The target was a tRNA-specific adenosine deaminase from Eubacteriales, an enzyme that converts adenosine to inosine in tRNA.

Target sequence: MMNKEFFMREALKEALKSYSINEVPIGCVIVKDGEIIARAHNNREQNKDPLGHAELIAIKNAAKHLGGWRLVGCDMYVTLEPCIMCSGAIMDSRIENLYIGAIDDKRGCVASYLPILKDRMIPHNVNYEYIQTISPYIIKRFFRHLRRLKKESKNKI

Its site lay mainly along two helices, one near each end of the chain, where hydrophobic and aromatic side chains sat among lysines and arginines. A 77-residue minibinder covered this surface with its own first two helices.

Starting binder: DDHIEKIEKFIDRMFELIEKMEKKAGGNSDKRKELLDPMFDVFDAYLDAIRKGGGKKVNIPVQEKVFQKLEKLFFKQ

Here is the predicted structure of the unmutated complex.
């Protein structure tokens, strides 16, 4: 039986890749038939790309892997609740199950801030579930790290 | 590019310790933070070393000694 903990851990590893390049630590994996077919992490600043969200990159990679745009039978594991843009992409991609590693009360659009999936504002068949993870700790740690780097930059001689 | 592979190995090692930590903390958020803070201090220091040395001078055996010390602190009891 598939281990949700394992796949979410792999998404968290992707989040730390973003952390390592000074990006908000959001990671994503897409799974089909017990295999990870796509993995991605947030890279908006590095690529100067407002679409550089882990979810969108993972969806594109999975579609390329499958040779089609419909991600039928795929599950997505993402470390932070998707925003409005990514929630729309998830619905359009036909992802079957969405597993979320942290609630985002400010920008989350699955069941939190603007609950597009919960309230079925647009018809869809995506099932979603929140999993308690260390993602909130990682995000808090990242912003502490970023503040330290900014302070060091100001103090250079 | 070469430092990406080193960072991935470091992250894999981190999650080996994180898995052990989660079993020990039992869902206690204060206990979880106490165990995770030193590990992320090491991660931050590793990233600093990569930035300052261009990444190519940091070798894995030195970092492995740090992980071994952390593992002893968490799990030797």
């Amino acid at each position: 039986m598939m281990n949700k903990e394992f796949f979410m851990r792999e998404a968290l590893k992707e989040a730390l890749k973003s952390y390592s390049i000074n990006e908000v630590p959001i990671g994503c994996v897409i799974v089909k038939d017990g295999e990870i077919i796509a993995r991605a992490h947030n890279n908006r600043e590095q690529n100067k790309d407002p679409l550089g969200h882990a979810e969108l990159i993972a969806i594109k990679n999975a579609a390329k892997h499958l040779g089609g745009w419909r991600l039928v039978g795929c599950d997505m594991y993402v470390t932070l609740e998707p925003c409005i843009m990514c929630s729309g992409a998830i619905m359009d991609s036909r992802i079957e199950n969405l597993y979320i590693g942290a609630i985002d009360d400010k920008r989350g659009c699955v069941a939190s801030y603007l609950p597009i999936l919960k309230d079925r504002m647009i018809p869809h068949n995506v099932n979603y579930e929140y999993i308690q993870t260390i993602s909130p700790y990682i995000i808090k740690r990242f912003f502490r790290h970023l503040r330290r780097l900014k302070k060091e930059s100001k103090n250079k001689i | 590019d070469d430092h990406i592979e080193k960072i991935e190995k470091f992250i894999d090692r981190m999650f080996e310790l994180i898995e052990k930590m989660e079993k020990k903390a039992g869902g206690n958020s204060d206990k979880r933070k106490e165990l995770l803070d030193p590990m992320f201090d090491v991660f931050d220091a590793y990233l600093d070393a990569i930035r300052k040395g261009g990444g190519k001078k940091v070798n894995i055996p030195v970092q492995e000694k740090v992980f071994q010390k952390l593992e002893k602190l968490f799990f030797k009891q």

Every structure and outcome here was a computer's forecast of binding, and none was measured. Each variant was made from, and compared with, the best design so far, called the parent. All edits were to the binder.

The first variant combined D37->Y and D48->W on helix 2. D37 had hydrogen-bonded to the target's Y137 and formed a salt bridge with its R141, while D48 paired with its R148. The variant came out far behind in the prediction, with no reliable binding pose. Trading acids for bulky aromatics probably left those arginines poorly matched.

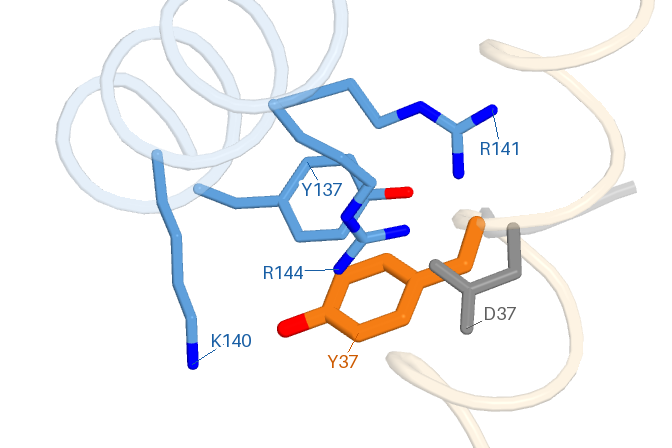
D37->Y overlaid on the parent's pose near the target's Y137, K140, R141 and R144, with the old side chain gray, the new one orange and target residues blue. These views use one predicted model apiece and draw its polar contacts as dashes; the text counts only contacts that most of the models share.

Next came D37->S, D44->S and R51->W. Both aspartates had paired with the target's R141, D44 also hydrogen-bonded to its Y19 and H145, and R51 rested on its L149. Predicted binding fell sharply, and no pose could be trusted. Serine can hydrogen-bond but carries no charge, so lost attraction to R141 was a plausible cause.

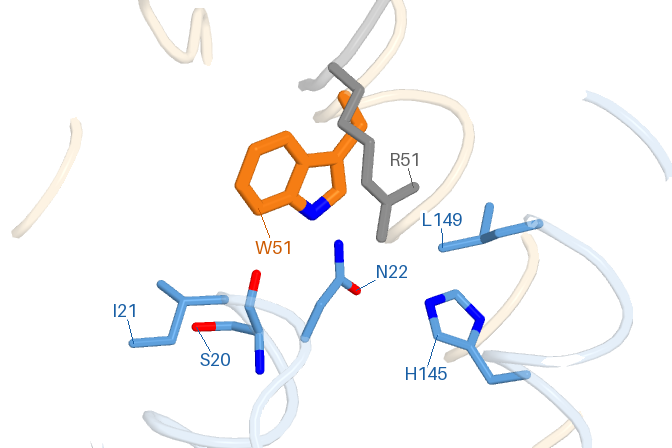
R51->W overlaid on the parent's pose near the target's S20, I21, N22, H145 and L149.

F15->I, D44->E and V62->G were then tried together. On helix 1, F15 had lain against the target's R9, L12, K13, L16 and I134. D44 bridged its Y19, R141 and H145, and V62 sat in a loop without lasting target contact. This variant came out ahead in the prediction and became the parent, carrying all three edits forward. I15 kept the old partners except I134. E44 still bonded to Y19 and R141 and lay against H145, while binder D37 gained a backbone hydrogen bond to R141. Glutamate's longer reach may have seated helix 2 better, though no edit was tested alone.

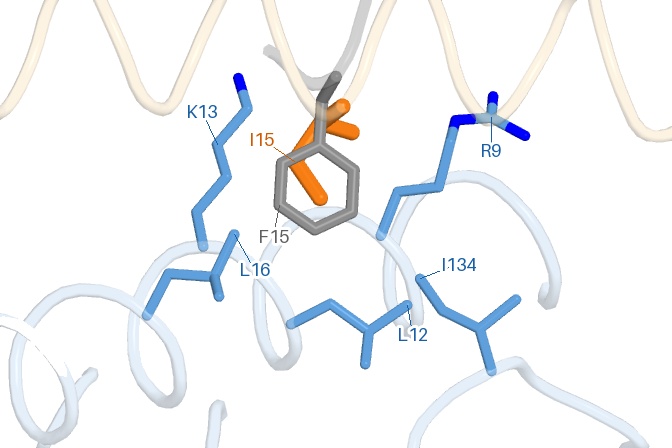
F15->I among the target's R9, L12, K13, L16 and I134.

D12->Y and F43->Y replaced a salt bridge partner of the target's K13 and a ring resting on its Y19. The prediction put this pair behind the parent. Y12 merely leaned on K13, while Y43 kept Y19 and added a hydrogen bond to the target's L16 backbone. That bond perhaps could not repay the lost charge pair or the cost of burying a hydroxyl.

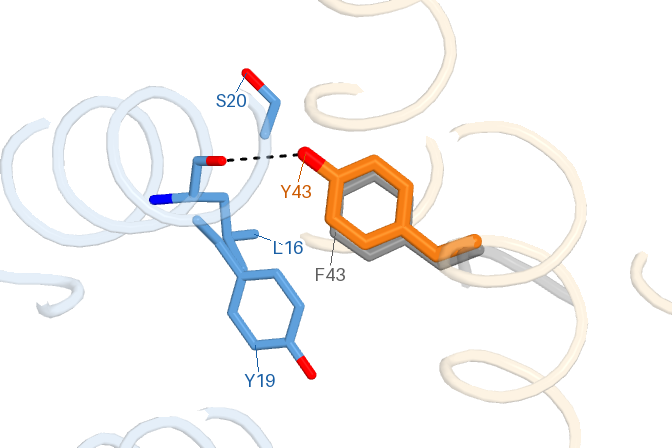
F43->Y beside the target's L16, Y19 and S20.

Another variant carried M21->I, D48->E and K57->P. M21 had grazed the target's I134, D48 paired with its R148, and the loop residue K57 had no regular partner. The result was about level in the prediction, so the parent stayed. E48 preserved the salt bridge but approached the target's like-charged E152, and neither I21 nor P57 held a contact. Either acid seemed able to serve R148.

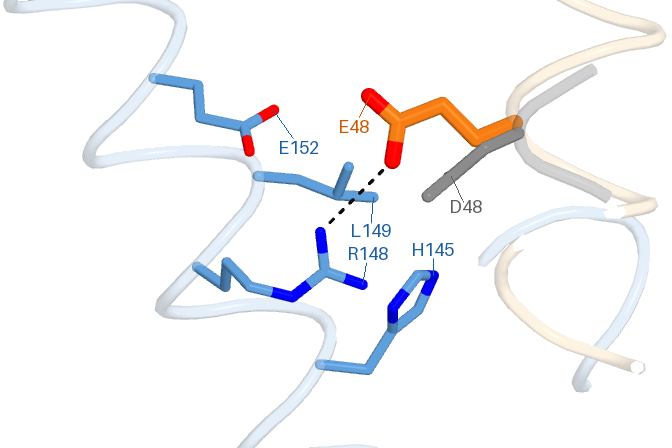
D48->E near the target's H145, R148, L149 and E152.

L36->W, D41->E and E44->Y all altered helix 2. L36 had nestled against the target's I134 and Y137, both acids paired with its R141, and E44 also met its Y19 and H145. In the prediction the variant trailed by a wide margin. The binder shifted, none of the new residues kept a stable contact, and D37 lost its hydrogen bonds to Y137 and R141. Added bulk and a missing charge likely unseated the helix.

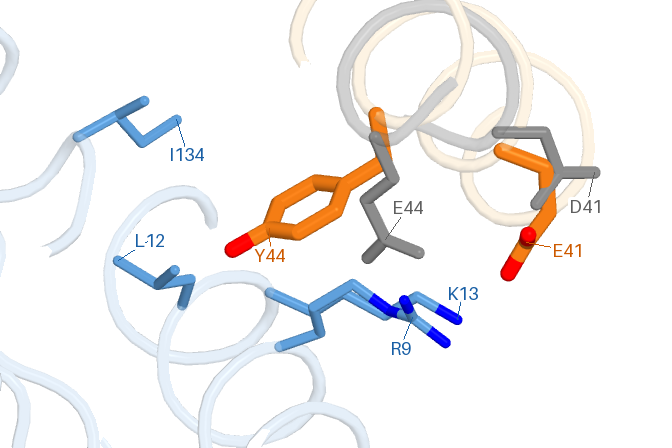
E44->Y and D41->E, with the parent overlaid on the variant's pose and the target's R9, L12, K13 and I134 drawn.

In the following variant, M21->F, L36->Y and F43->H changed residues that had brushed the target's I134, sat on its I134 and Y137, and covered its Y19, respectively. It came out behind in the prediction. F21 found no partner, Y36 retained the side-chain contacts but not the backbone hydrogen bond to Y137, and H43 left Y19 to hydrogen-bond with the target's S20. A polar ring may have been a poor substitute for hydrophobic cover.

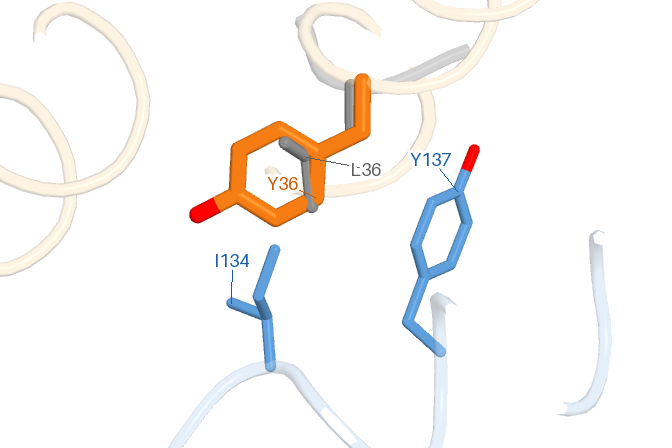
L36->Y beside the target's I134 and Y137.

E8->N was paired with F40->I. E8 had lain along the target's K17 and formed a salt bridge with it, while F40 reached across its L16, Y19, Y137, I138 and R141. The parent stayed ahead in the prediction. N8 hardly reached K17, I40 kept only Y137 and R141, and binder L36 and D37 lost their backbone bonds to Y137. Isoleucine was probably too small to span both target helices.

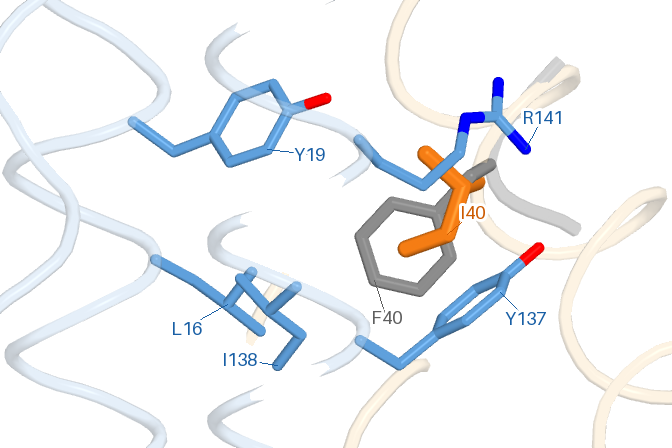
F40->I among the target's L16, Y19, Y137, I138 and R141.

E44->K and R51->L followed. E44 had engaged the target's Y19, R141 and H145, and in this parent R51 paired with its E152 while lying near its R148 and K156. The variant landed far behind in the prediction, without a dependable pose. Lysine would place a positive charge beside R141, and leucine could not pair with E152, so both may have contributed.

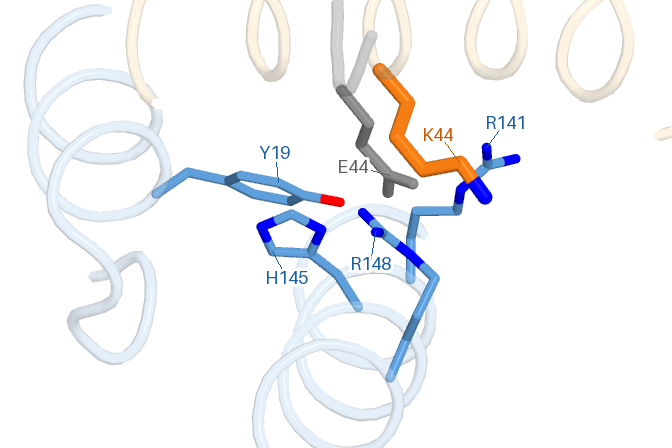
E44->K overlaid on the parent's pose near the target's Y19, R141, H145 and R148.

On helix 1, I11->T and E22->A replaced a residue tucked against the target's K13, L16 and K17 and one that only skimmed its I134. Predicted binding dropped steeply. T11 retained just L16, while A22 still skimmed I134. The small, polar threonine likely fitted poorly against the hydrocarbon stems of the lysines.

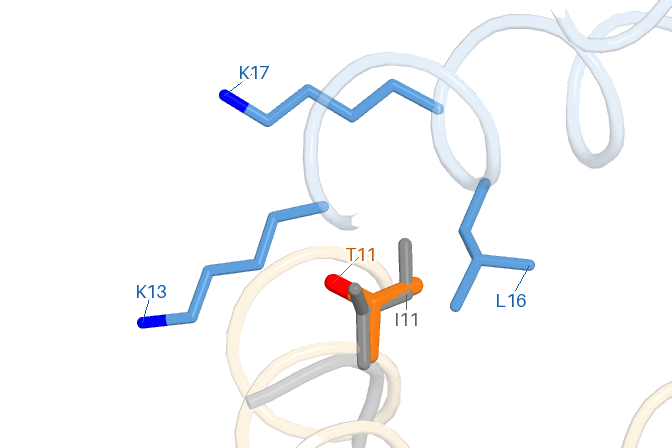
I11->T beside the target's K13, L16 and K17.

F43->N removed the ring on the target's Y19, while E44->D restored the starting acid facing its Y19, R141 and H145. Together they came out behind in the prediction. D44 made the same kinds of contact as E44, but N43 scarcely met Y19, and binder F40 lost the target's I138. Thinner aromatic packing was a likely cost, although the shorter acid may have shared the blame.

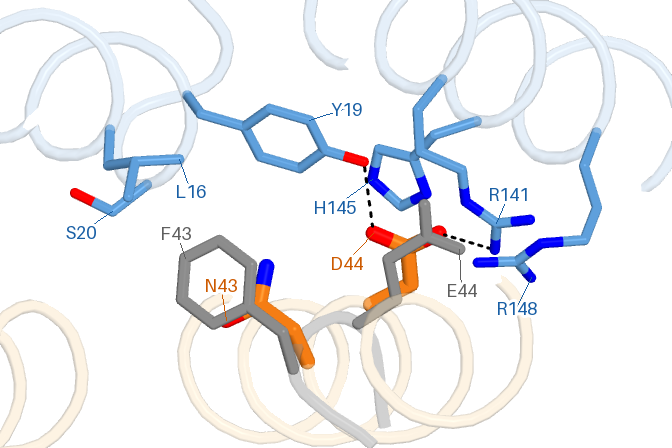
E44->D and F43->N near the target's L16, Y19, S20, R141, H145 and R148.

D41->Q and E44->Y each took away an acid paired with the target's R141. The prediction left this variant far behind and settled on no convincing pose. Both replacements could hydrogen-bond, which suggested that polarity without negative charge was not enough here.

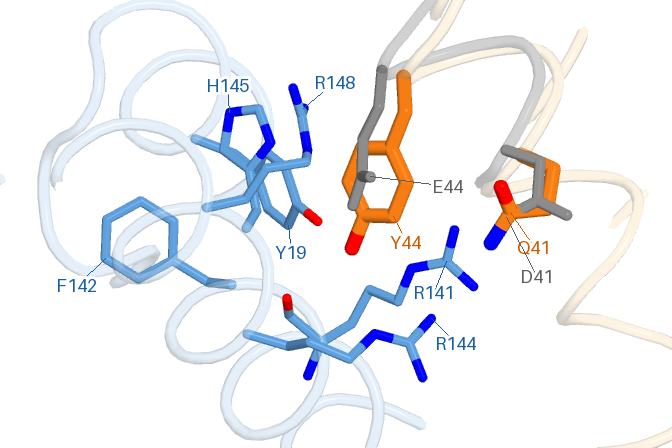
E44->Y and D41->Q overlaid on the parent's pose near the target's Y19, R141, F142, R144, H145 and R148.

A related variant joined L36->T, D41->Q and E44->D, changing the leucine on the target's I134 and Y137 and the same acids beside its R141. It fell well short of the parent in the prediction, and its placement was uncertain. D44 had supported a pose before, so suspicion rested more on the smaller residue at 36 and the neutral one at 41.

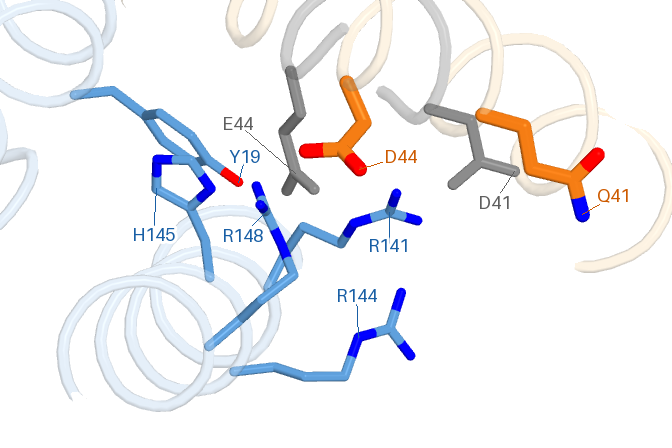
E44->D and D41->Q overlaid on the parent's pose near the target's Y19, R141, R144, H145 and R148.

D2->P and E8->Y came next. D2, near the binder's N-terminus, had no lasting target contact, while E8 lay along the target's K17 and paired with its charge. The pair moved ahead in the prediction, and both edits were kept in the new parent. Y8 rested on K17 without a salt bridge, and P2 stayed clear of the target. A ring may cover the lysine's stem well, which the short N8 could not do, though proline might instead have helped by steadying the start of the helix.

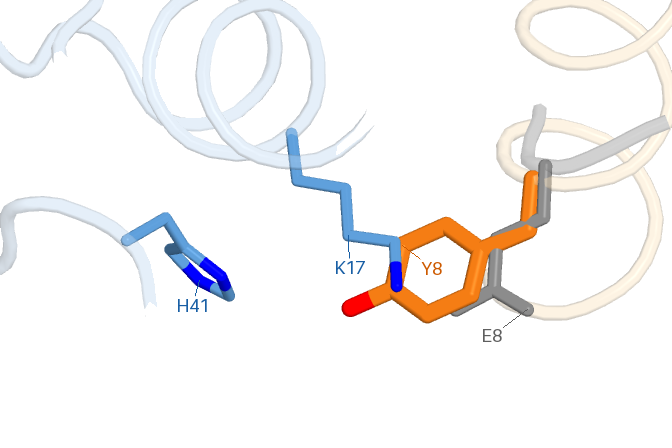
E8->Y near the target's K17 and H41.

I11->F, E22->L and R32->F were made together. I11 had fitted against the target's K13, L16 and K17, E22 glanced off its I134, and R32 lightly met its T133 and I134. This set came out far behind in the prediction. F11 lost K13, L22 had no regular contact, and F32 settled on I134. With the threonine result, this suggested that position 11 needed isoleucine's shape, although both variants also removed E22.

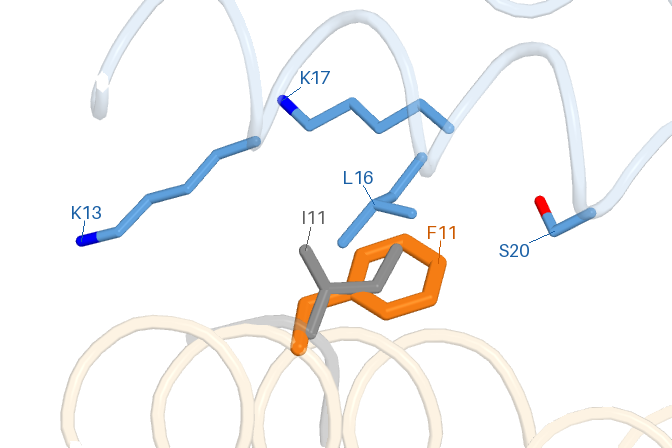
I11->F beside the target's K13, L16, K17 and S20.

I60->T and K69->E altered a loop residue and a helix 3 residue, neither in sustained contact with the target. The variant finished behind in the prediction. The new residues also stayed off the target, and the contacts did not explain the loss.

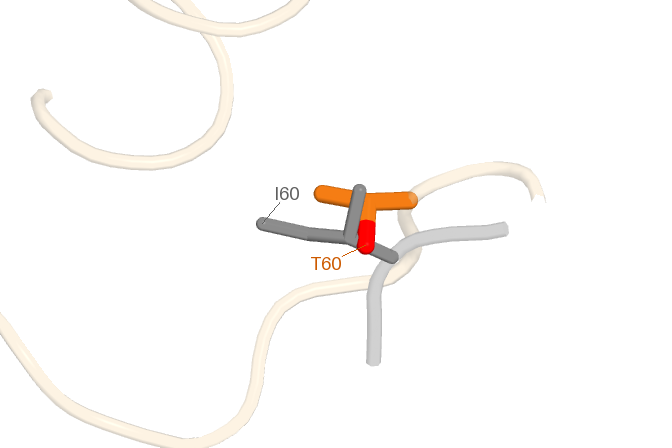
I60->T, with no target residue close enough to be drawn.

Then came I7->K, E44->F and L47->M. I7 had grazed the target's S20, L47 rested on it, and E44 engaged its Y19, R141 and H145. The prediction placed the variant a long way behind. K7 met S20, M47 reached Y19 and S20, and F44 spread over the target's Y19, R141, F142 and H145, but binder M14 and F40 lost its L16. Broad packing at 44 apparently could not replace a salt bridge and hydrogen bond.

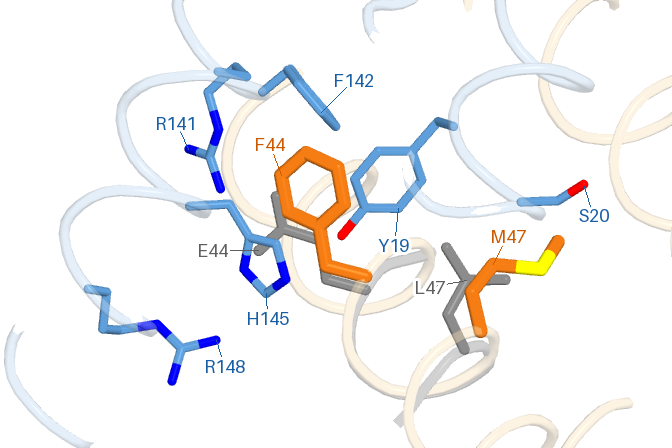
E44->F and L47->M near the target's Y19, S20, R141, F142, H145 and R148.

L36->R, D41->E and L47->F changed residues that had met the target's I134 and Y137, its R141, and its S20, respectively. The parent remained far ahead in the prediction. R36 kept the packing without the backbone bond, and E41 only brushed R141. F47 reached the target's Y19, but binder F40 and F43 both lost it. The new ring may have crowded them out, and keeping the charge at 41 did not preserve its salt bridge.

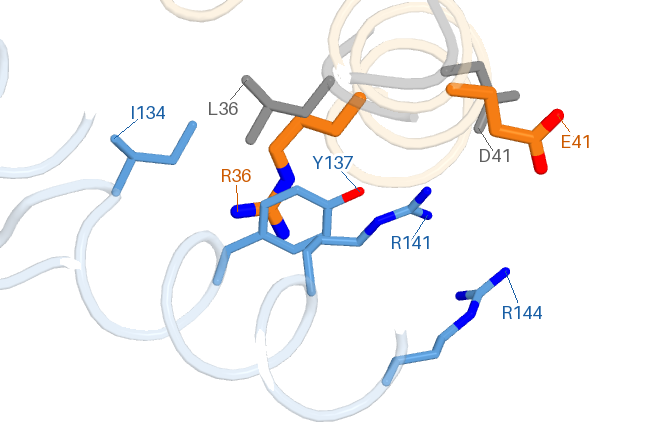
L36->R and D41->E near the target's I134, Y137, R141 and R144.

E19->M and E44->A replaced glutamates paired with the target's R9 and R141, respectively. The variant came out far behind in the prediction. M19 lay on R9 without a charge pair, and A44 made only faint contact with the target's H145 and R148. Losing salt bridges on both binder helices was the likely reason.

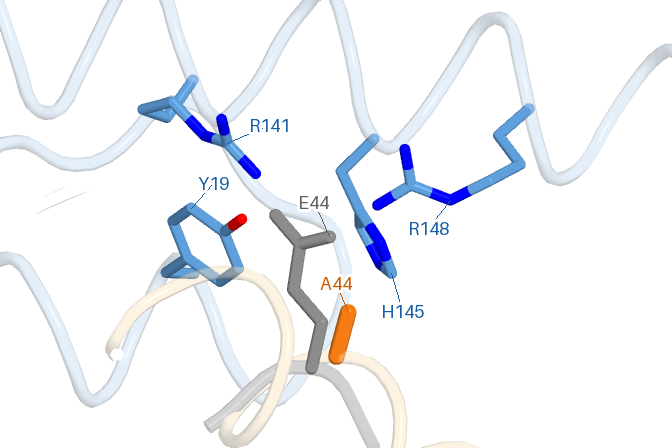
E44->A overlaid near the target's Y19, R141, H145 and R148.

The best design overall carried D2->P, E8->Y, F15->I, D44->E and V62->G. It came out ahead of the start in the prediction, with a confidently modelled interface.

Final binder: DPHIEKIYKFIDRMIELIEKMEKKAGGNSDKRKELLDPMFDVFEAYLDAIRKGGGKKVNIPGQEKVFQKLEKLFFKQ

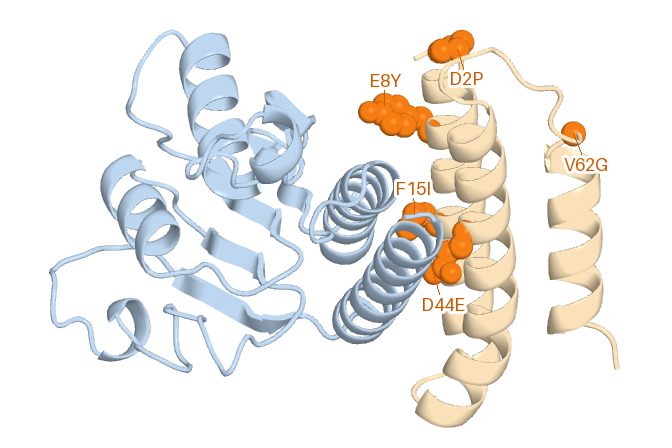
The whole final complex, with the target pale blue, the binder pale orange and side chains that differ from the start as orange spheres.

For this target, the predictions favored acids around a hydrophobic center, though grouped edits made each position's role an inference. On binder helix 2, D37, D41 and E44 surrounded the target's R141, and an acid at 48 met its R148. Binder F40 spanned the target's two helices, F43 covered its Y19, and L36 fitted its I134 and Y137. Farther along, binder L47 sat on the target's S20 and R51 paired with its E152.

On binder helix 1, the predictions favored isoleucines at 11 and 15 against the target's L16 and nearby lysines, tyrosine at 8 on its K17, and acids at 12 and 19 for its K13 and R9. The changes to avoid, by the same predictions, were neutralizing or reversing the acids around R141, lengthening D41, shrinking F40, making position 43 polar, and replacing I11 or L36 with differently shaped residues. Extra bulk or an added hydrogen bond was no assurance of stronger predicted binding.